The target was an isomerase with this sequence: MPLITVDYTDRLAGTFDRRGFGLALNRLAVKLLDAKPAGCKTRFRRTEEAVVGADTETFALVAVKVEIFPGRSAEAKAALGEAVLAALPGYLGGEAGPVQATVQVEEFDHRAYRSAVLGG

The starting minibinder, which served as the first template, was: NVSPPDRRIRQEAAAAVAAIVAPLPPRRAERIMRSLVGYVERARGMPLKEIRRMLARLRAEYRRENR

Computed backbone of the complex, before any changes:
């Protein structure tokens, strides 16, 4: 289980291969965190405005948040962040313009976590 | 400036990315590998030629094991 959220600026929507990136994110989590493939869940949220410092026009943003159970080493979490940043350009499209990207790996209390398949 | 990640962390990340690029379309895989070269070369100076050779080897291994 990791839960992955990707926020991206709306001007990327025409060129950002989110399905492909989501598959890449889940595969990287399996390889670097020993995650279960079926437990990897990635969703995308489109944001409207990006402000970077005082700049309101130059950059789009891509912000990746990976939420996991406790117990992985600091080194594994750092390697995931580096791998995600390295993979991302392959999914943005050749003319996306400048993008600032961040990856954050957080732990959360597994004792409060519940999941189910509904409607099946 | 943020301190750069440890070289071993960058190498582990690069290995994981290289392992997943083998089934991808060639243009996508190349763009990802160019991003990896930037990380690797700044950290320890591995030439682009060596990174491309590593990618070619990993792709061949993937195809053998998945055919």
């Amino acid at each position: 289980m990791p839960l992955i959220t990707v926020d991206y600026t709306d001007r990327l929507a025409g060129t950002f291969d989110r399905r492909g990136f989501g598959l890449a994110l889940n595969r990287l989590a399996v390889k670097l965190l020993d995650a279960k493939p079926a437990g990897c869940k990635t969703r995308f949220r489109r944001t409207e405005e990006a402000v970077v410092g005082a700049d309101t026009e130059t950059f789009a943003l891509v912000a990746v948040k990976v939420e996991i159970f406790p117990g992985r080493s600091a080194e594994a979490k750092a390697a995931l962040g580096e791998a995600v940043l390295a993979a991302l350009p392959g999914y943005l499209g050749g003319e996306a313009g400048p993008v600032q990207a961040t990856v954050q790996v957080e732990e959360f209390d597994h004792r409060a976590y519940r999941s189910a398949v509904l409607g099946g | 400036n943020v301190s750069p990640p440890d070289r071993r962390i960058r190498q582990e990340a690069a290995a994981a990315v290289a392992a997943i690029v083998a089934p991808l379309p060639p243009r996508r895989a190349e763009r990802i590998m160019r991003s990896l070269v930037g990380y690797v070369e700044r950290a320890r100076g591995m030439p682009l030629k060596e990174i491309r050779r590593m990618l070619a080897r990993l792709r061949a291994e993937y195809r053998r094991e998945n055919r």

All structures and binding outcomes described here are computed predictions, with no affinity measurements behind them.

The first step combined Val17Leu and Arg31Tyr, and predicted affinity was lower. Val17, in the binder's first helix, had rested against target Ala83, and Arg31, in the second helix, against target Gly90. The variant could not be placed on the target with confidence, and the loss could not be assigned to either edit alone. Neither was kept.

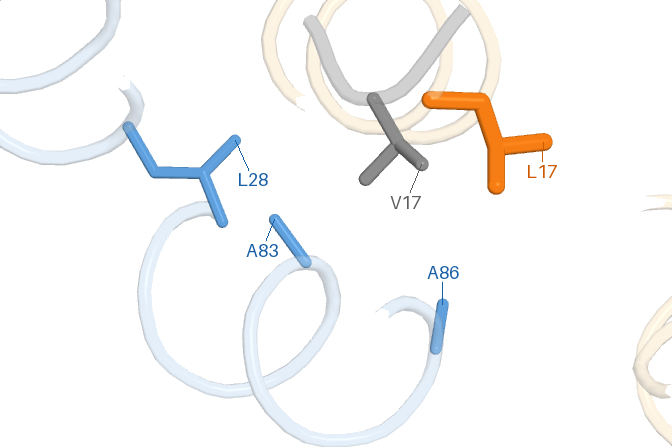
Val17Leu near target Leu28, Ala83 and Ala86, with the variant laid onto the earlier pose, the old side chain gray, the new one orange and target residues blue. Dashes in these pictures mark polar contacts in a single prediction; the discussion ignores those that don't recur across predictions.

Ala16Val, in step two, was expected to make a weaker binder. The small alanine in the first helix had lain against target Leu32, whereas the valine variant had no dependable binding geometry. A branched side chain may have been too bulky for so close an approach. Ala16 stayed.

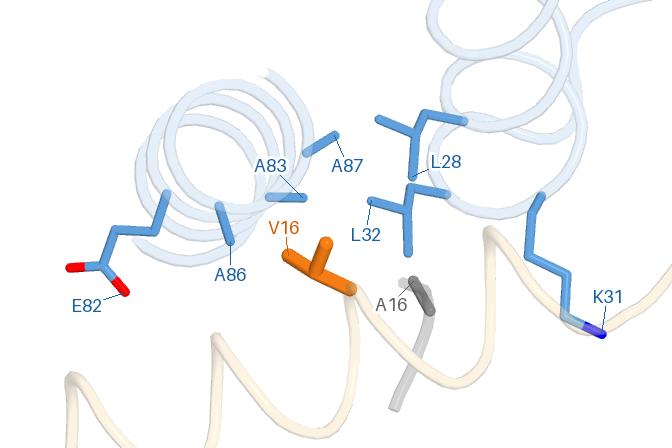
Ala16Val with target residues including Leu28, Lys31, Leu32 and Ala83.

Step three paired Glu12Arg with Arg44Tyr and raised predicted affinity. Binder Glu12 had touched target Leu32 and Ala79. Arginine kept those contacts, reached target Ala76 and formed a salt bridge with target Glu75, a residue that glutamate would tend to repel. Position 44, in the second helix, made no consistent contact before or after. The charge reversal was thus the likelier cause, though it was not tested alone. Both edits entered the template.

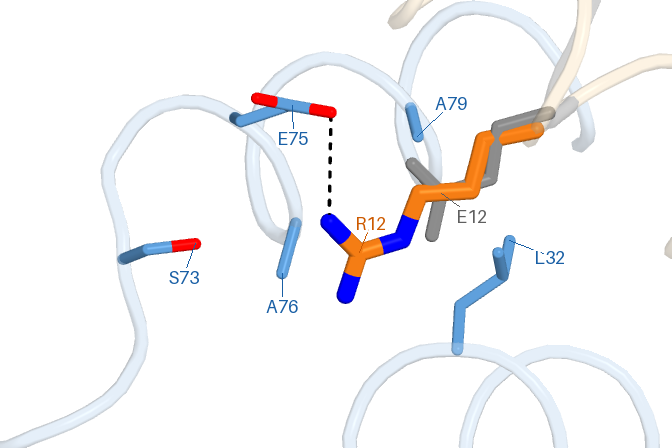
Glu12Arg with target Leu32, Ser73, Glu75, Ala76 and Ala79.

With Arg12Tyr in step four, predicted affinity fell. Binder Arg12 had offered a flexible stem to target Leu32, Ala76 and Ala79 and a positive tip to Glu75. The variant's placement was uncertain, but a stiff, neutral ring could not supply that salt bridge and may have fitted the surface less well. The template kept arginine.

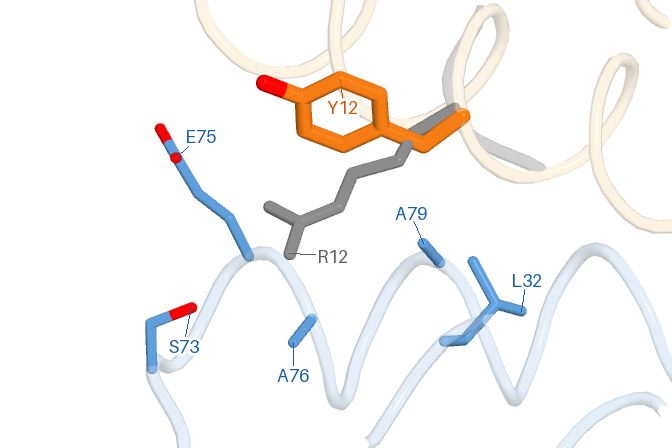
Arg12Tyr with target Leu32, Ser73, Glu75, Ala76 and Ala79.

Step five introduced Ala13Lys and Arg31Leu, and the result was expected to be a far weaker binder. Ala13, in the first helix, had nestled among target Ala79, Glu82 and Ala83. Binder Arg31 had lain over target Gly90 and hydrogen-bonded to the backbone of target Pro89 and Gly93. No reliable complex emerged for the variant. Lysine may have crowded a tight site, and leucine's side chain could not form those hydrogen bonds, so either edit could have been responsible. Both were dropped.

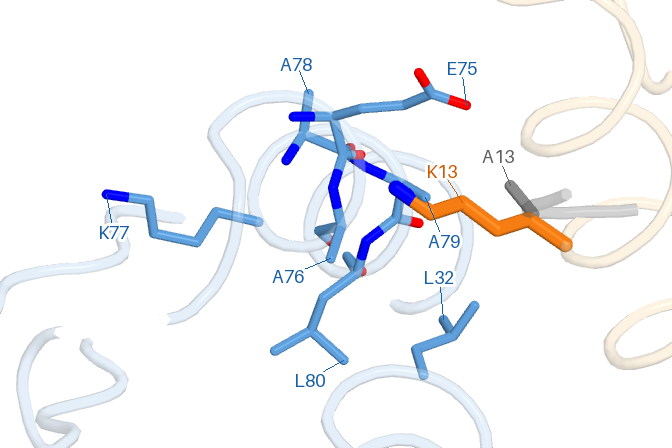
Ala13Lys, with the variant laid onto the earlier pose, beside target Leu32 and the stretch from Glu75 to Leu80.

Tyr39Asn followed in step six, and predicted affinity was higher. The tyrosine, in the binder's second helix, had leaned on target Glu82 and hydrogen-bonded to it, while asparagine only grazed target Ala86. This loss of contact did not explain the gain, although the ring may have been awkward to accommodate against the target's helix. Asn39 was carried forward.

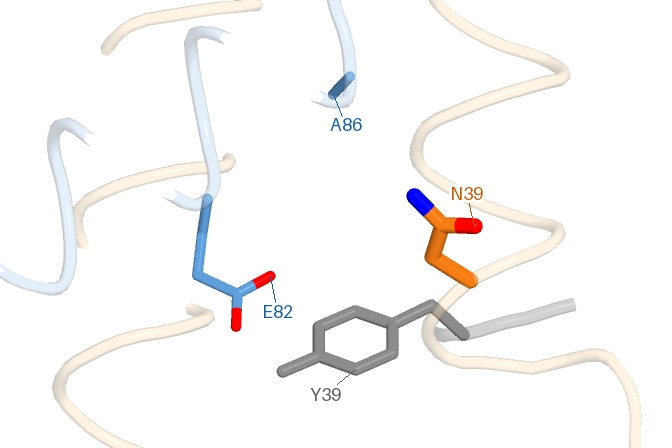
Tyr39Asn with target Glu82 and Ala86.

Step seven, Ala43Arg, gave what was expected to be a stronger binder. Neither residue at this second-helix position held a lasting contact with the target, but nearby binder Val40 now met target Glu82. Added positive charge in the region of that glutamate may have helped the helix settle. The variant became the template.

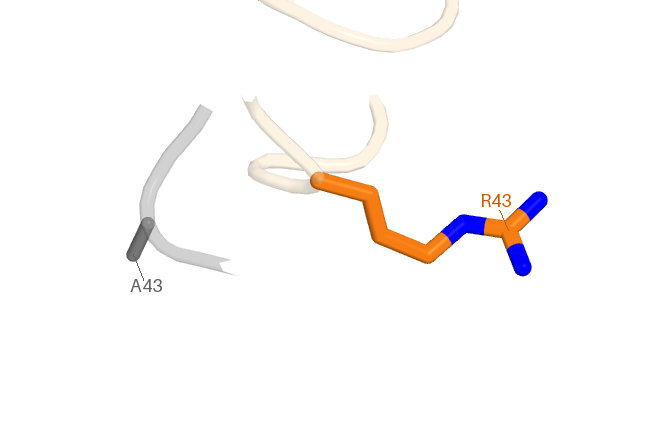
Ala43Arg, with the old binder laid onto the new pose and no target residue close enough to draw.

After Ile51Gly in step eight, predicted affinity was much higher. Position 51 lay in the third helix and did not engage the target in either form, so the contact changes were all elsewhere. Binder Arg43 came to lie against target Glu82 and formed a salt bridge with it. Binder Arg12 gained contact with target Ala79 and lost Ala76, while binder Ala13 lost target Glu82 and Ala83. Removing the bulky side chain may have let the helices shift, an indirect effect that the contacts could only suggest. Gly51 was adopted.

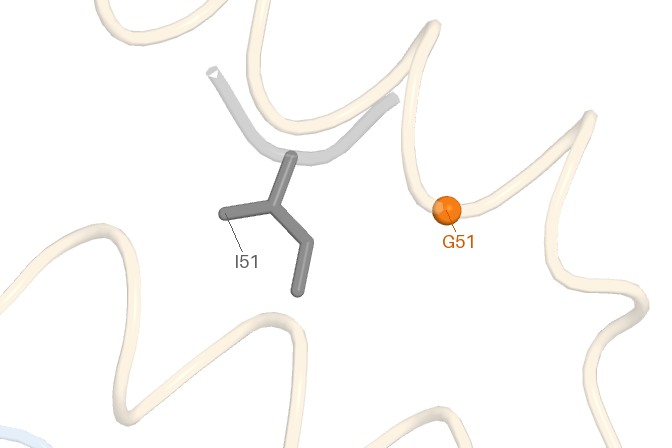
Ile51Gly, with the old binder laid onto the new pose and no target residue within drawing range.

Ile20Leu, in step nine, left predicted affinity about the same. The isoleucine, in the first helix, had touched target Arg27 and Leu28. Leucine touched target Ala24 and Leu28 and made a backbone hydrogen bond to Arg27, while binder Ala19 lost its contact with target Lys31. The two hydrophobic isomers appeared to cover this target helix comparably well. The template retained Ile20.

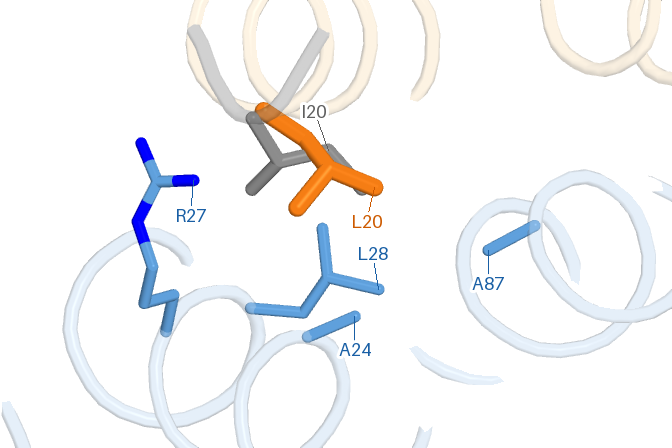
Ile20Leu with target Ala24, Arg27, Leu28 and Ala87.

Step ten made the edit Pro5Arg, and predicted affinity dropped sharply. Proline, early in the first helix, had just brushed target Glu75, and arginine brushed both Ala74 and Glu75. Elsewhere, binder Arg12 and Ala13 regained target Ala76 and Glu82, respectively, and binder Arg31 hydrogen-bonded to the backbone of target Pro89. These gains did not account for the drop; proline may instead have helped shape the start of the helix. Pro5 remained.

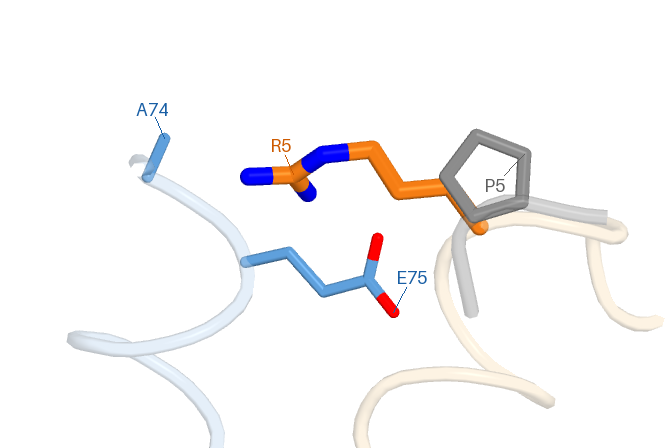
Pro5Arg with target Ala74 and Glu75.

The Arg10Ile variant of step eleven was expected to be a stronger binder. Binder Arg10 had touched target Glu82 in the starting design, but by now it had no persistent target contact, and isoleucine made none either. The contacts offered no explanation for the effect of this first-helix edit. Ile10 joined the template.

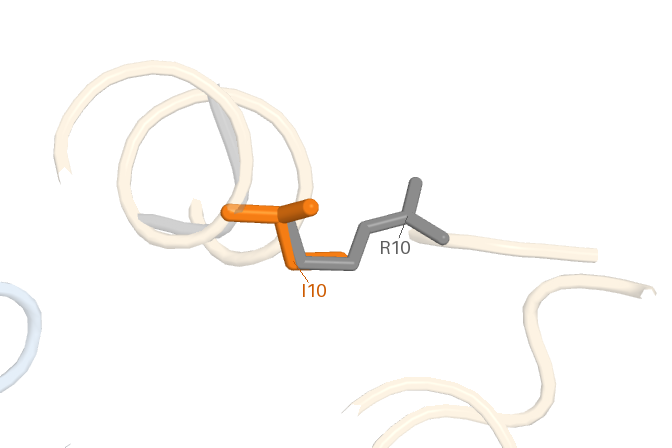
Arg10Ile, with no target residue near enough to be shown.

In step twelve, Val17Trp gave a far lower predicted affinity. Valine had sat against target Ala83, whereas tryptophan found no stable partner. Binder Ala19 also lost its backbone hydrogen bond to target Arg27, although binder Ile20 picked up target Lys31. The indole ring was probably too large for the space beside target Ala83. The edit was discarded.

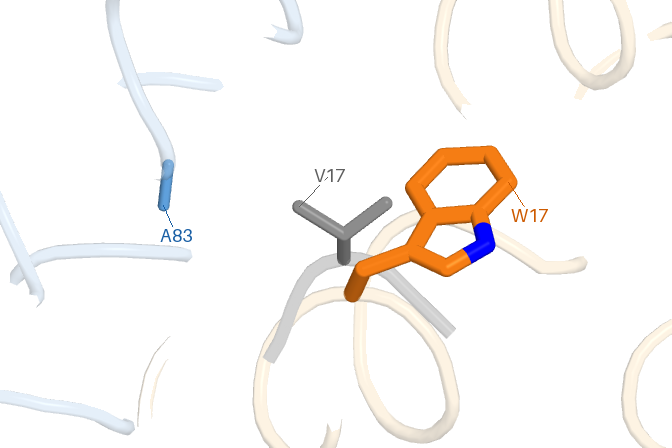
Val17Trp with target Ala83.

Step thirteen joined Ile9Thr to Ile20Leu, with little change in predicted affinity. Ile9, in the first helix, had spanned target Glu75, Ala78 and Ala79. The smaller threonine held only the alanines, while binder Arg12 came against target Glu75, perhaps compensating. Binder Leu20 again favored target Ala24 and Leu28, giving up isoleucine's contact and backbone hydrogen bond with Arg27, and binder Ala19 again lost target Lys31. Neither edit was carried forward.

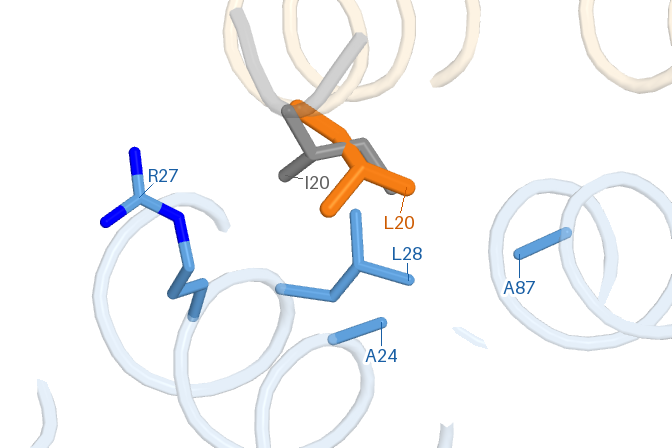
Ile20Leu in the paired variant, with target Ala24, Arg27, Leu28 and Ala87.

Asn39Gln and Lys49Glu came together in step fourteen, and the variant was expected to bind about as well as the template. Binder Asn39 had only skimmed target Glu82, Leu85 and Ala86. The longer glutamine lay against target Leu85 and Ala86 and hydrogen-bonded to Glu82 and to the backbone of Glu82 and Ala86. Position 49, in the third helix, stayed out of regular contact. The new bonds may only have repaid the cost of removing water from polar groups, or the edits may have offset each other. The template was unchanged.

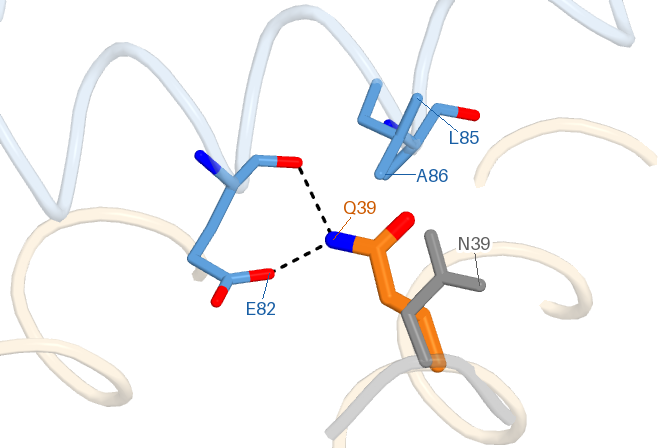
Asn39Gln with target Glu82, Leu85 and Ala86.

For Ile32Met in step fifteen, predicted affinity held roughly level. Both side chains reached from the second helix to target Ala87, Gly90 and Tyr91, suggesting a patch that accepted either hydrophobic shape. Binder Arg12 gained a salt bridge with target Glu75, but binder Arg31 left target Pro89 and Gly90, and binder Ser35 lost its hydrogen bond to the backbone of target Ala86. These shifts may have cancelled out. Ile32 was kept.

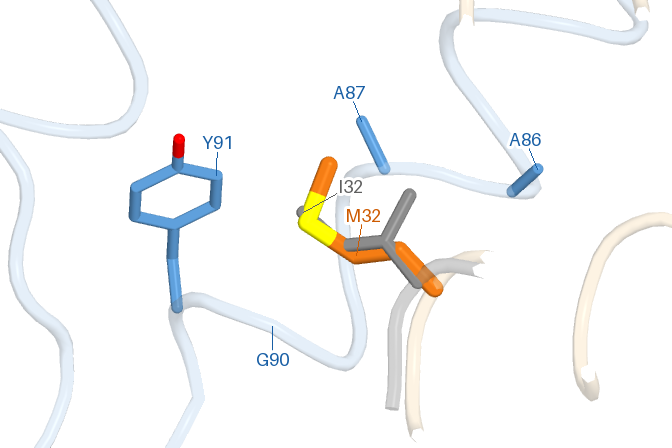
Ile32Met with target Ala86, Ala87, Gly90 and Tyr91.

Step sixteen applied Val17Leu alone, and predicted affinity was essentially unchanged. Leucine preserved valine's contact with target Ala83 and extended to target Leu28. Binder Ala13 regained target Ala83, while binder Ala19 lost its backbone hydrogen bond to target Arg27. This tolerance cast suspicion on Arg31Tyr in the first step, although the template had changed since then. Val17 stayed.

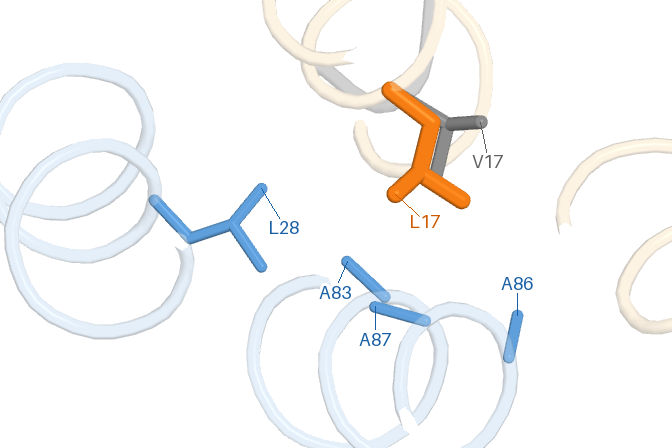
Val17Leu with target Leu28, Ala83, Ala86 and Ala87.

Arg31Gln, in step seventeen, was expected to give a binder of similar strength. Arginine had lain along target Pro89 and Gly90, and glutamine kept only Gly90. A long, neutral polar side chain seemed sufficient here, so the positive charge was probably dispensable. The template kept Arg31.

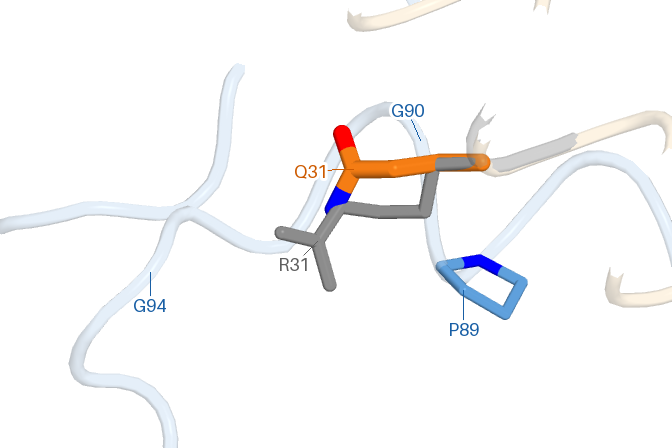
Arg31Gln with target Pro89, Gly90 and Gly94.

The best design overall was the template from step eleven, which carried Arg10Ile, Glu12Arg, Tyr39Asn, Ala43Arg, Arg44Tyr and Ile51Gly. It was expected to be a far stronger binder than the start, and its interface was modelled with confidence. Its sequence was: NVSPPDRRIIQRAAAAVAAIVAPLPPRRAERIMRSLVGNVERRYGMPLKEGRRMLARLRAEYRRENR

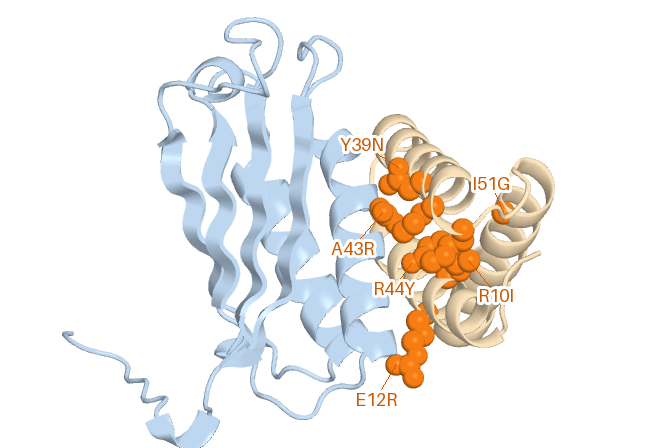
The whole final complex, with the target pale blue, the binder pale orange and the side chains that differ from the start as orange spheres.

Taken together, the predictions favored a close-fitting, largely nonpolar face on the binder's first helix. Ala13 and Ala16 sat against target Ala79 and Leu32, and medium aliphatic side chains suited position 17 (valine or leucine) by target Ala83 and position 20 (isoleucine or leucine) by target Leu28. On the second helix, isoleucine or methionine at 32 covered target Ala87, Gly90 and Tyr91, while binder Ser35 and Leu36 met target Ala86. Arginine or glutamine served at binder position 31, and an amide side chain was preferred to tyrosine at 39.

Around that face, the predictions favored positive charge near the target's acidic residues. In the best design, binder Arg8, Arg28 and Arg43 formed salt bridges with target Glu75, Asp17 and Glu82, respectively, and binder Tyr44 hydrogen-bonded to target Glu82. Arginine was also favored at binder position 12, although its salt bridge came and went. Binder Pro5, Ile10 and Gly51 were preferred despite little or no direct contact. The predictions argued against valine at 16, tryptophan at 17, tyrosine at 12 and arginine at 5, and less certainly against lysine at 13 and tyrosine or leucine at 31, which were tried only alongside another edit.